# A nanobody interface with a nuclear transport factor 2 family protein

This site, on a bacterial nuclear transport factor 2 family protein, posed a mixed chemical problem. A binder had to cover exposed aromatic and aliphatic side chains while accommodating the charged groups and polar loop backbone around them.

Target sequence: MKAEELAKAWIEGWNAGRPDEIPLAENFVHKSPFGEVRGRSKYLEWVKPLAAENVTDLRVQRLMGSDQEAVIHFIMMTPNGPVDCCDWVVCNDGQISAIHSFYDASGLDTSG

Starting nanobody: EVQLVESGGGLVQAGGSLRLSCVASGISLRRAQLAWYRQPPGNERDWVATILGILTAHADSVKGRFTVSRDNAKNTLYLQMNSLEPEDTATYYCWDILREIWGQGTLVTVSS

Predicted structure:
Amino acid sequence: MKAEELAKAWIEGWNAGRPDEIPLAENFVHKSPFGEVRGRSKYLEWVKPLAAENVTDLRVQRLMGSDQEAVIHFIMMTPNGPVDCCDWVVCNDGQISAIHSFYDASGLDTSG
Amino acid sequence: EVQLVESGGGLVQAGGSLRLSCVASGISLRRAQLAWYRQPPGNERDWVATILGILTAHADSVKGRFTVSRDNAKNTLYLQMNSLEPEDTATYYCWDILREIWGQGTLVTVSS
Repeated sequence: MKAEELAKAWIEGWNAGRPDEIPLAENFVHKSPFGEVRGRSKYLEWVKPLAAENVTDLRVQRLMGSDQEAVIHFIMMTPNGPVDCCDWVVCNDGQISAIHSFYDASGLDTSG
Repeated sequence: EVQLVESGGGLVQAGGSLRLSCVASGISLRRAQLAWYRQPPGNERDWVATILGILTAHADSVKGRFTVSRDNAKNTLYLQMNSLEPEDTATYYCWDILREIWGQGTLVTVSS
């Protein structure tokens, strides 16, 4: 799979509530405003309970990429309103090896 | 250095309520991914609840009774525990997944 197809699979897996079906490399790295998680197993252990309990609605706006990297802009629909997100997707051997997620976390209930 | 300090445990009768706190220092909660775990006497640690941004997830055994929340201004994670049962007796721990740091724990004892 090329990076654009894998970027779509990333969004579709989350929207289906099945992040464990996304083709993630064993050494997958996820980086976001919350920090960095290393390892497919550790990442899935962290996110699967959230995916099971929350409805995920990611609406793709724009996607651009090459054979090995893609950038996907999507809107994440939340109870506090929509959040613009941009994920940089790095791929190797038909699997996603890294995601770097960019978004303004200030729109996600800052109660303070 | 990052430290997590739990408090709010104690002895409570079945049907009662407690609110646990986990105060973080050395890091902002906005950049932390925290969870509650519990260790019943003589047993392994079990996942209780996770919070990521505005998203939460709870173990099936506590759904509807426990609520995880946070206050970014106080740099504090909370666990509101209602309708407590003797089976909820455990030491409760705050866990930072990204740094793999545990707090020291706070004991909750629920008597019948």

All structures and binding effects were computed, and none came from experiment. Residues are numbered sequentially along each chain, not by an antibody scheme. Each step changed the nanobody and was compared with the reference, the best design up to that point.

## CDR1 and CDR2 along the target's loops and helix

The first step, Arg30→Met/Leu34→Met, changed CDR1, where Arg30 grazed target Pro33 and Phe34, and Leu34 grazed target Trp46. Predicted affinity stayed about level, and the reference was kept. Met30 brushed target Phe34 and Asp109, while Met34 made no steady contact. Little packing had apparently been at stake.

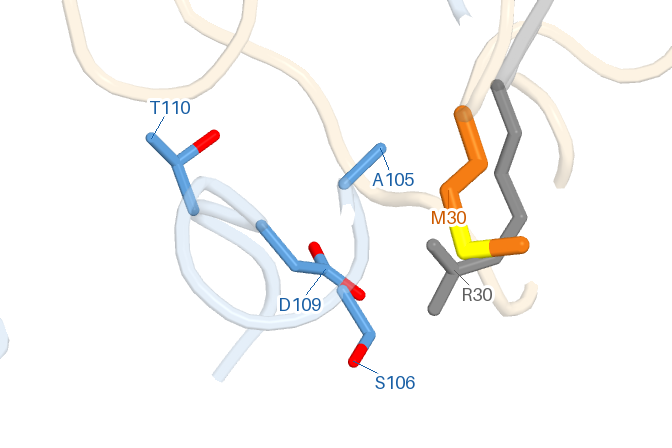
Arg30→Met near target Ala105, Ser106, Asp109 and Thr110, with the old side chain in gray, the new one in orange and target residues in blue. Throughout, dashed lines are the polar contacts of just the one model drawn; the text goes by what most predictions agree on, which may be fewer bonds.

Ala57→Leu enlarged a CDR2 residue that lay against Pro49, Leu50 and Glu53 of the target helix. The variant was expected to be a much weaker binder. It could not be placed reliably on the target, which suggested that this close fit left no room for leucine.

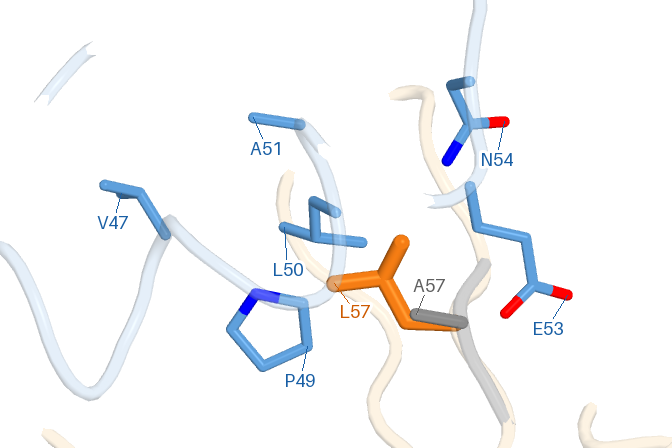
Ala57→Leu, laid onto the earlier design's pose, beside target Pro49, Leu50, Glu53 and Asn54.

Arg30→Leu/Thr56→Asn replaced the lightly engaged arginine and a CDR2 threonine whose backbone hydrogen-bonded to target Asn54. Predicted affinity fell. The binding geometry became uncertain, and the effects of the two changes could not be separated.

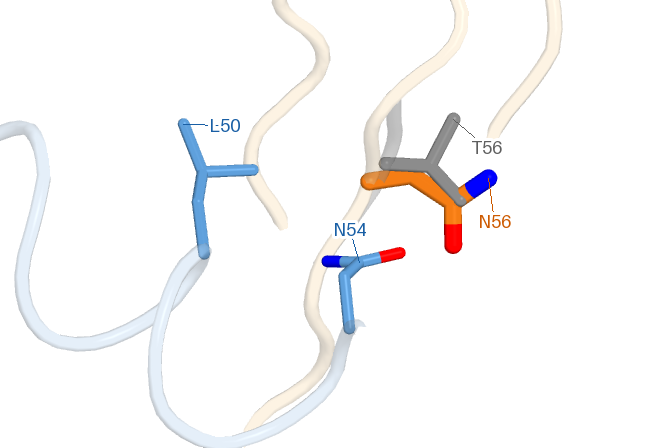
Thr56→Asn near target Leu50 and Asn54.

## The surroundings of target Trp46

In CDR3, Ile97→Leu/Arg99→Thr changed a residue resting on target Trp46 and another with no steady contact. Predicted affinity rose sharply, and this variant became the reference. Leu97 reached target Lys42 as well as Trp46, while Thr99 stayed clear of the target. Binder Arg31 also gained packing against target Phe34 and Asp109, with a salt bridge to the latter. Leucine's different branching may have seated the binder better, although neither change was tested alone.

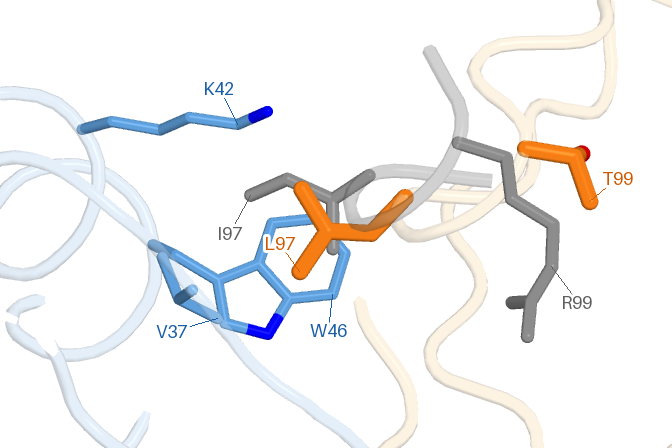
Ile97→Leu/Arg99→Thr with target Val37, Lys42 and Trp46.

Trp95→Met removed a CDR3 ring that leaned on target Trp46. The result was expected to be a weaker binder. Met95 had no lasting contact, and although binder Leu98 now met Trp46, binder Gln33 lost its hydrogen bonds to Trp46 and the target Phe34 backbone. The broad indole probably supported this region better than a flexible chain could.

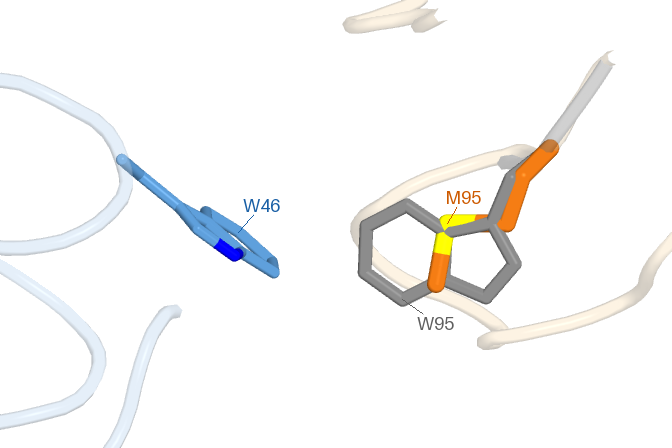
Trp95→Met beside target Trp46.

Leu34→Val shortened the CDR1 residue that only skimmed target Trp46. Predicted affinity rose, and the change was carried forward. Val34 was just as marginal a contact, but binder framework residue Arg70 gained a hydrogen bond to the target Thr110 backbone. The benefit was probably indirect, perhaps through the way CDR1 settled against the nanobody core.

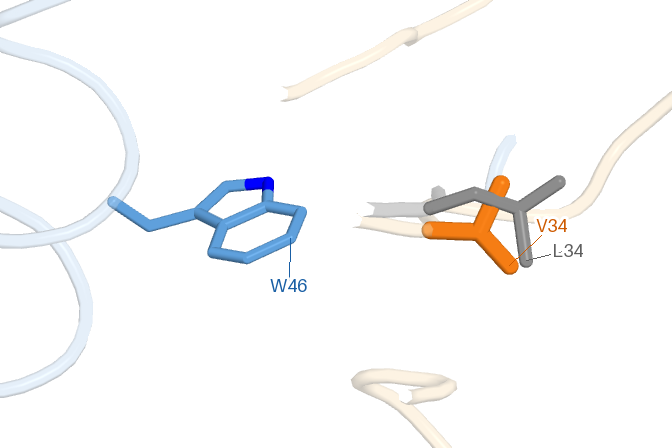
Leu34→Val near target Trp46.

## Target Phe34 and the C-terminal tail

Arg31→Val replaced a CDR1 side chain that lay along target Phe34, Ala105 and Asp109 and formed a salt bridge with Asp109. A large fall in predicted affinity followed. Val31 only brushed target Pro33 and Phe34, and binder Gln33, Ala35 and Thr50 lost their packing on target Trp46, despite some new contacts elsewhere. Valine presumably lacked the reach and charge to engage the aspartate.

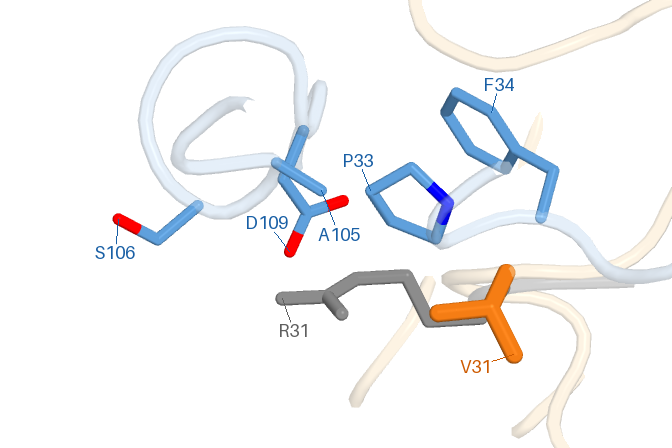
Arg31→Val with target Pro33, Phe34, Ala105 and Asp109.

Ile54→Glu changed a CDR2 residue that packed against target Leu108 and shared a backbone-to-backbone hydrogen bond with it. This design was expected to be a far weaker binder. No reliable binding arrangement emerged. A carboxylate was probably a poor match for a nonpolar contact so close to the target's acidic Asp109.

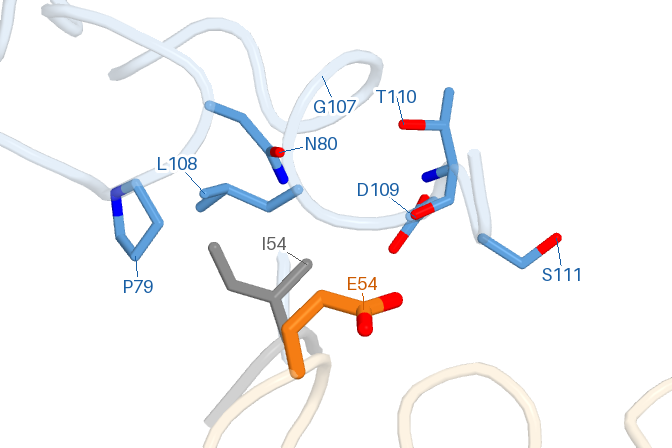
Ile54→Glu among target Pro79, Asn80, Leu108 and Asp109.

With Ala32→Leu, a CDR1 residue in slight contact with target Phe34 became bulkier. Predicted affinity dropped steeply. Leu32 added no contact, while binder Arg31 lost packing on target Phe34 and Asp109, and binder Arg70 lost its bond to target Thr110. The extra volume may have distorted the loop.

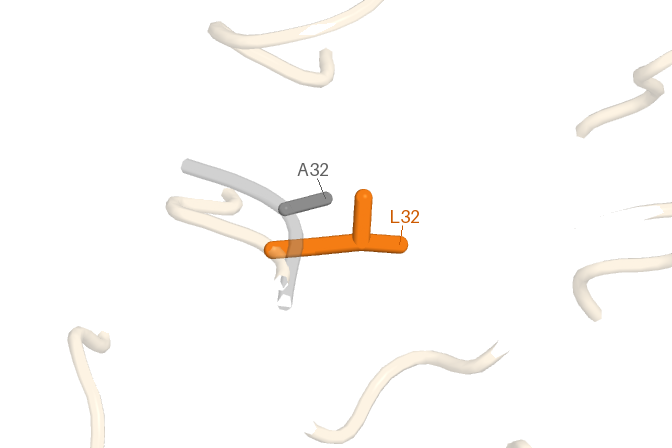
Ala32→Leu, with no target residue close enough to be drawn.

Leu52→Pro altered the CDR2 residue that spanned target Phe34 and Leu50. The variant was expected to be a much weaker binder. Pro52 retained only a glancing contact with Phe34, and binder Arg31 lost its salt bridge, though binder Ile54 found other partners. Proline was probably too short to span the patch and may also have constrained the backbone.

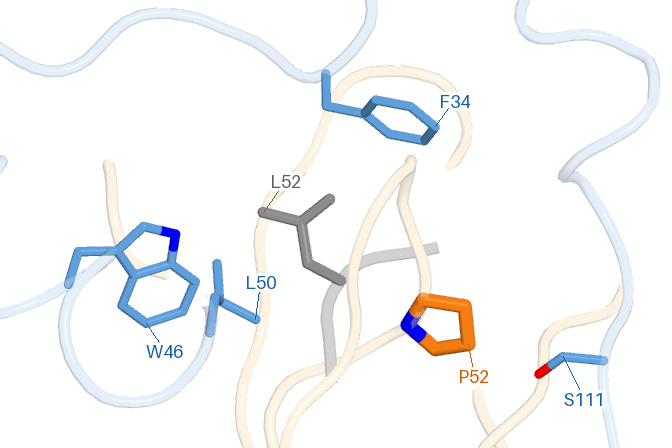
Leu52→Pro with target Phe34, Trp46 and Leu50.

## The aromatic patch and its bordering strands

Gln33→Arg changed a CDR1 residue that packed against target Phe34 and Trp46 and hydrogen-bonded to Trp46 and the Phe34 backbone. The variant was expected to be a stronger binder and became the reference. Arg33 gave up the bond to Trp46 but kept the one to Phe34, and it now lay against target Val37 and Trp46. Binder Arg70 gained a backbone-to-backbone bond with target Gly112. Arginine's longer chain likely covered more of this surface while still donating a hydrogen bond.

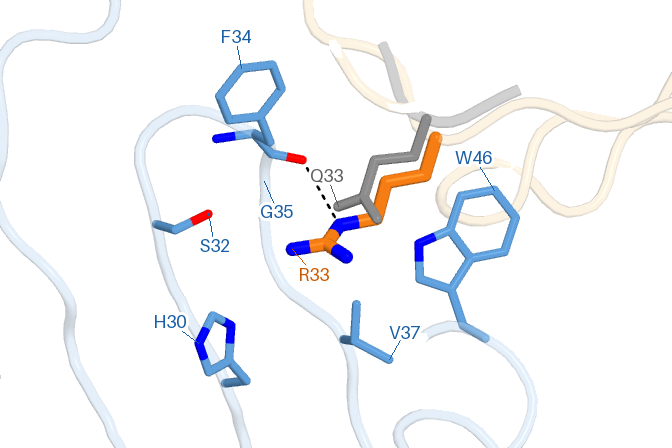
Gln33→Arg with target Ser32, Phe34, Val37 and Trp46.

Leu52→Met returned to the side chain bridging target Phe34 and Leu50. Predicted affinity was essentially unchanged, so leucine stayed. Met52 kept both contacts, and binder Arg33 added a hydrogen bond to target Ser32. Either nonpolar chain seemed long enough to fill the space.

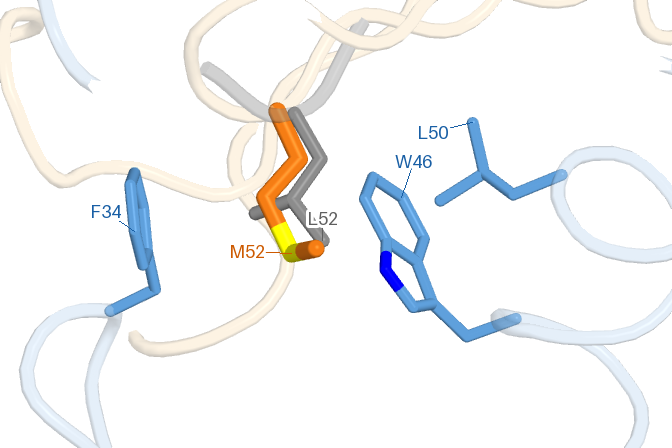
Leu52→Met with target Phe34, Trp46 and Leu50.

Leu98→Tyr put a ring at a CDR3 position that by then only grazed target Glu36. Predicted affinity fell markedly. Tyr98 made light contact with target Phe34 and Glu36, while binder Arg31 lost its hold on target Ala105 and Asp109. The ring may have shifted the binder without adding useful packing.

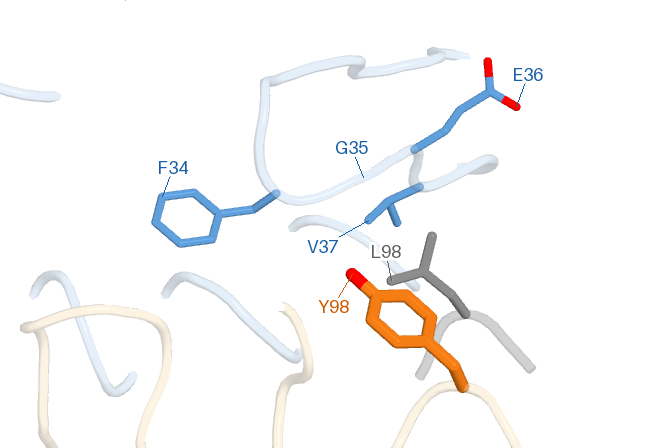
Leu98→Tyr beside target Phe34, Gly35, Glu36 and Val37.

## Charged and polar contacts at the rim

Arg31→Met substituted a long, neutral chain for the arginine that touched target Phe34 and Ala105 and paired with Asp109. This variant was expected to be a far weaker binder. Met31 packed against target Pro33 and Phe34, but the salt bridge disappeared, as did bonds from binder Arg33 to target Phe34 and from binder Arg70 to the target's tail. Taken with the valine result, this suggested that nonpolar contact could not replace the charged group.

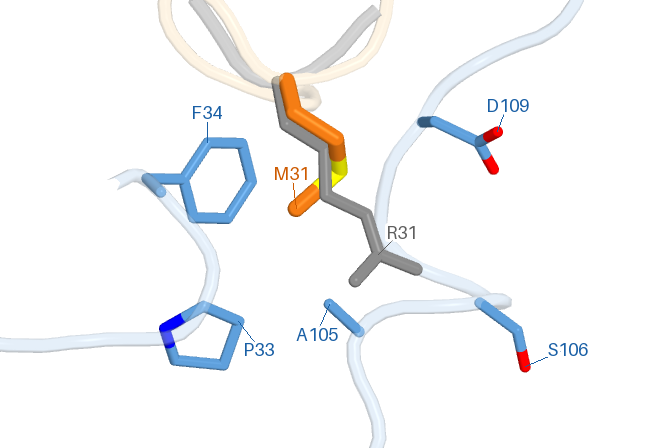
Arg31→Met with target Pro33, Phe34, Ala105 and Asp109.

Glu100→Gly removed the CDR3 side chain that formed a salt bridge with target Lys42. The fall in predicted affinity was large. Gly100 made no steady contact, binder Thr50 left target Leu50, and binder Arg70 lost its bonds to the tail. Both the missing charge pair and a looser loop could have contributed.

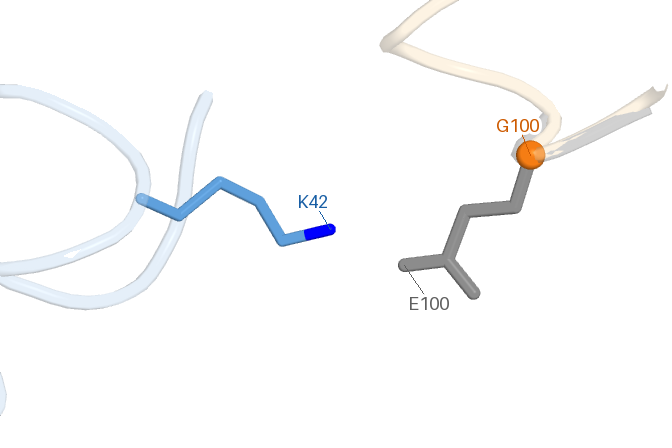
Glu100→Gly near target Lys42.

Thr56→Ile changed the CDR2 residue bonded through its backbone to target Asn54. Predicted affinity declined sharply. That bond survived, but binder Arg31 lost packing on target Asp109, and binder Arg70 released target Thr110 and Gly112. The local contacts did not explain the result.

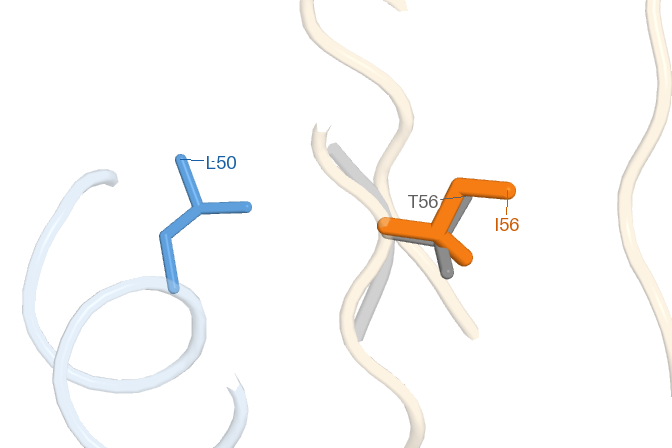
Thr56→Ile near target Leu50.

Ile51→Tyr enlarged a CDR2 residue at the fringe of target Trp46. The design was expected to be a weaker binder. Tyr51 only skimmed target Trp46 and Thr110. Binder Arg33 gained hydrogen bonds to target His30 and Ser32, but binder Arg31 lost packing on target Asp109, and binder Arg70 lost bonds to the tail backbone. The ring may have disturbed the nanobody's fit against the tail.

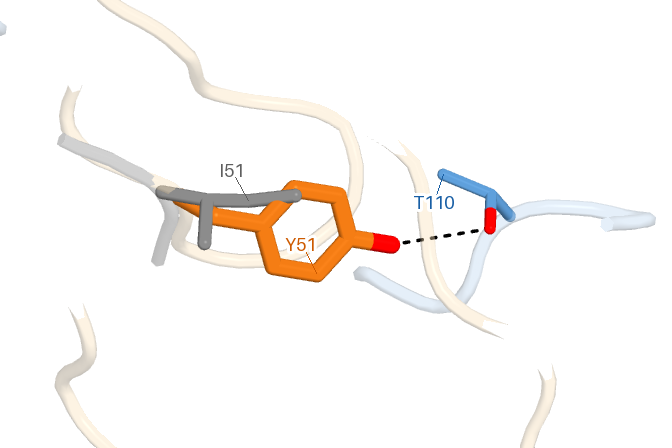
Ile51→Tyr near target Thr110.

## What the target favors

The best design carried Gln33→Arg/Leu34→Val/Ile97→Leu/Arg99→Thr. It was expected to be a much stronger binder than the starting nanobody, and its interface was modelled with confidence.

Final nanobody: EVQLVESGGGLVQAGGSLRLSCVASGISLRRARVAWYRQPPGNERDWVATILGILTAHADSVKGRFTVSRDNAKNTLYLQMNSLEPEDTATYYCWDLLTEIWGQGTLVTVSS

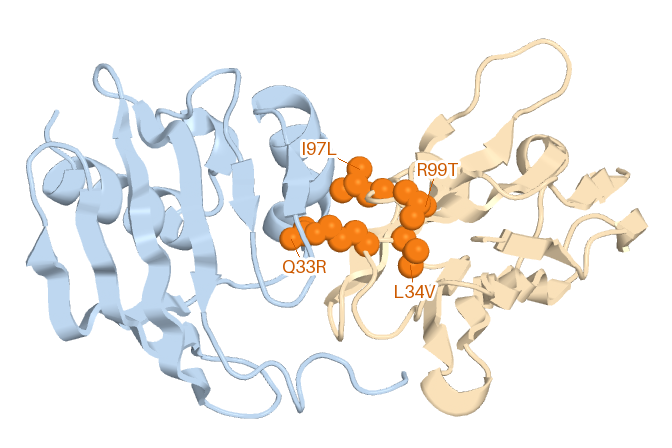
The whole final complex, with the target in pale blue, the binder in pale orange and side chains that differ from the start as orange spheres.

The predictions favored close coverage of target Phe34, Trp46 and Leu50. On the binder, this meant tryptophan at 95, leucine or methionine at 52, and arginine at 33 to combine packing with a backbone hydrogen bond. Leucine at 97 was favored together with threonine at 99, and valine at 34 appeared to help indirectly.

Around that patch, the models favored complementary charges: binder Arg31 for target Asp109 and binder Glu100 for target Lys42. Binder Arg30 and Lys63 also paired with target Asp109 and Glu53, respectively, though their separate contributions were not established. Nonpolar Ile54, small Ala57 and Thr56 were worth retaining in CDR2, as were the framework hydrogen bonds from Arg70 to the target's tail.

The predictions disfavored added bulk at binder positions 32, 51, 57 and 98, proline at 52, an acid at 54, isoleucine at 56, and loss of charge at 31 or 100. Many of these changes loosened contacts with the target's tail, even when made some distance from it.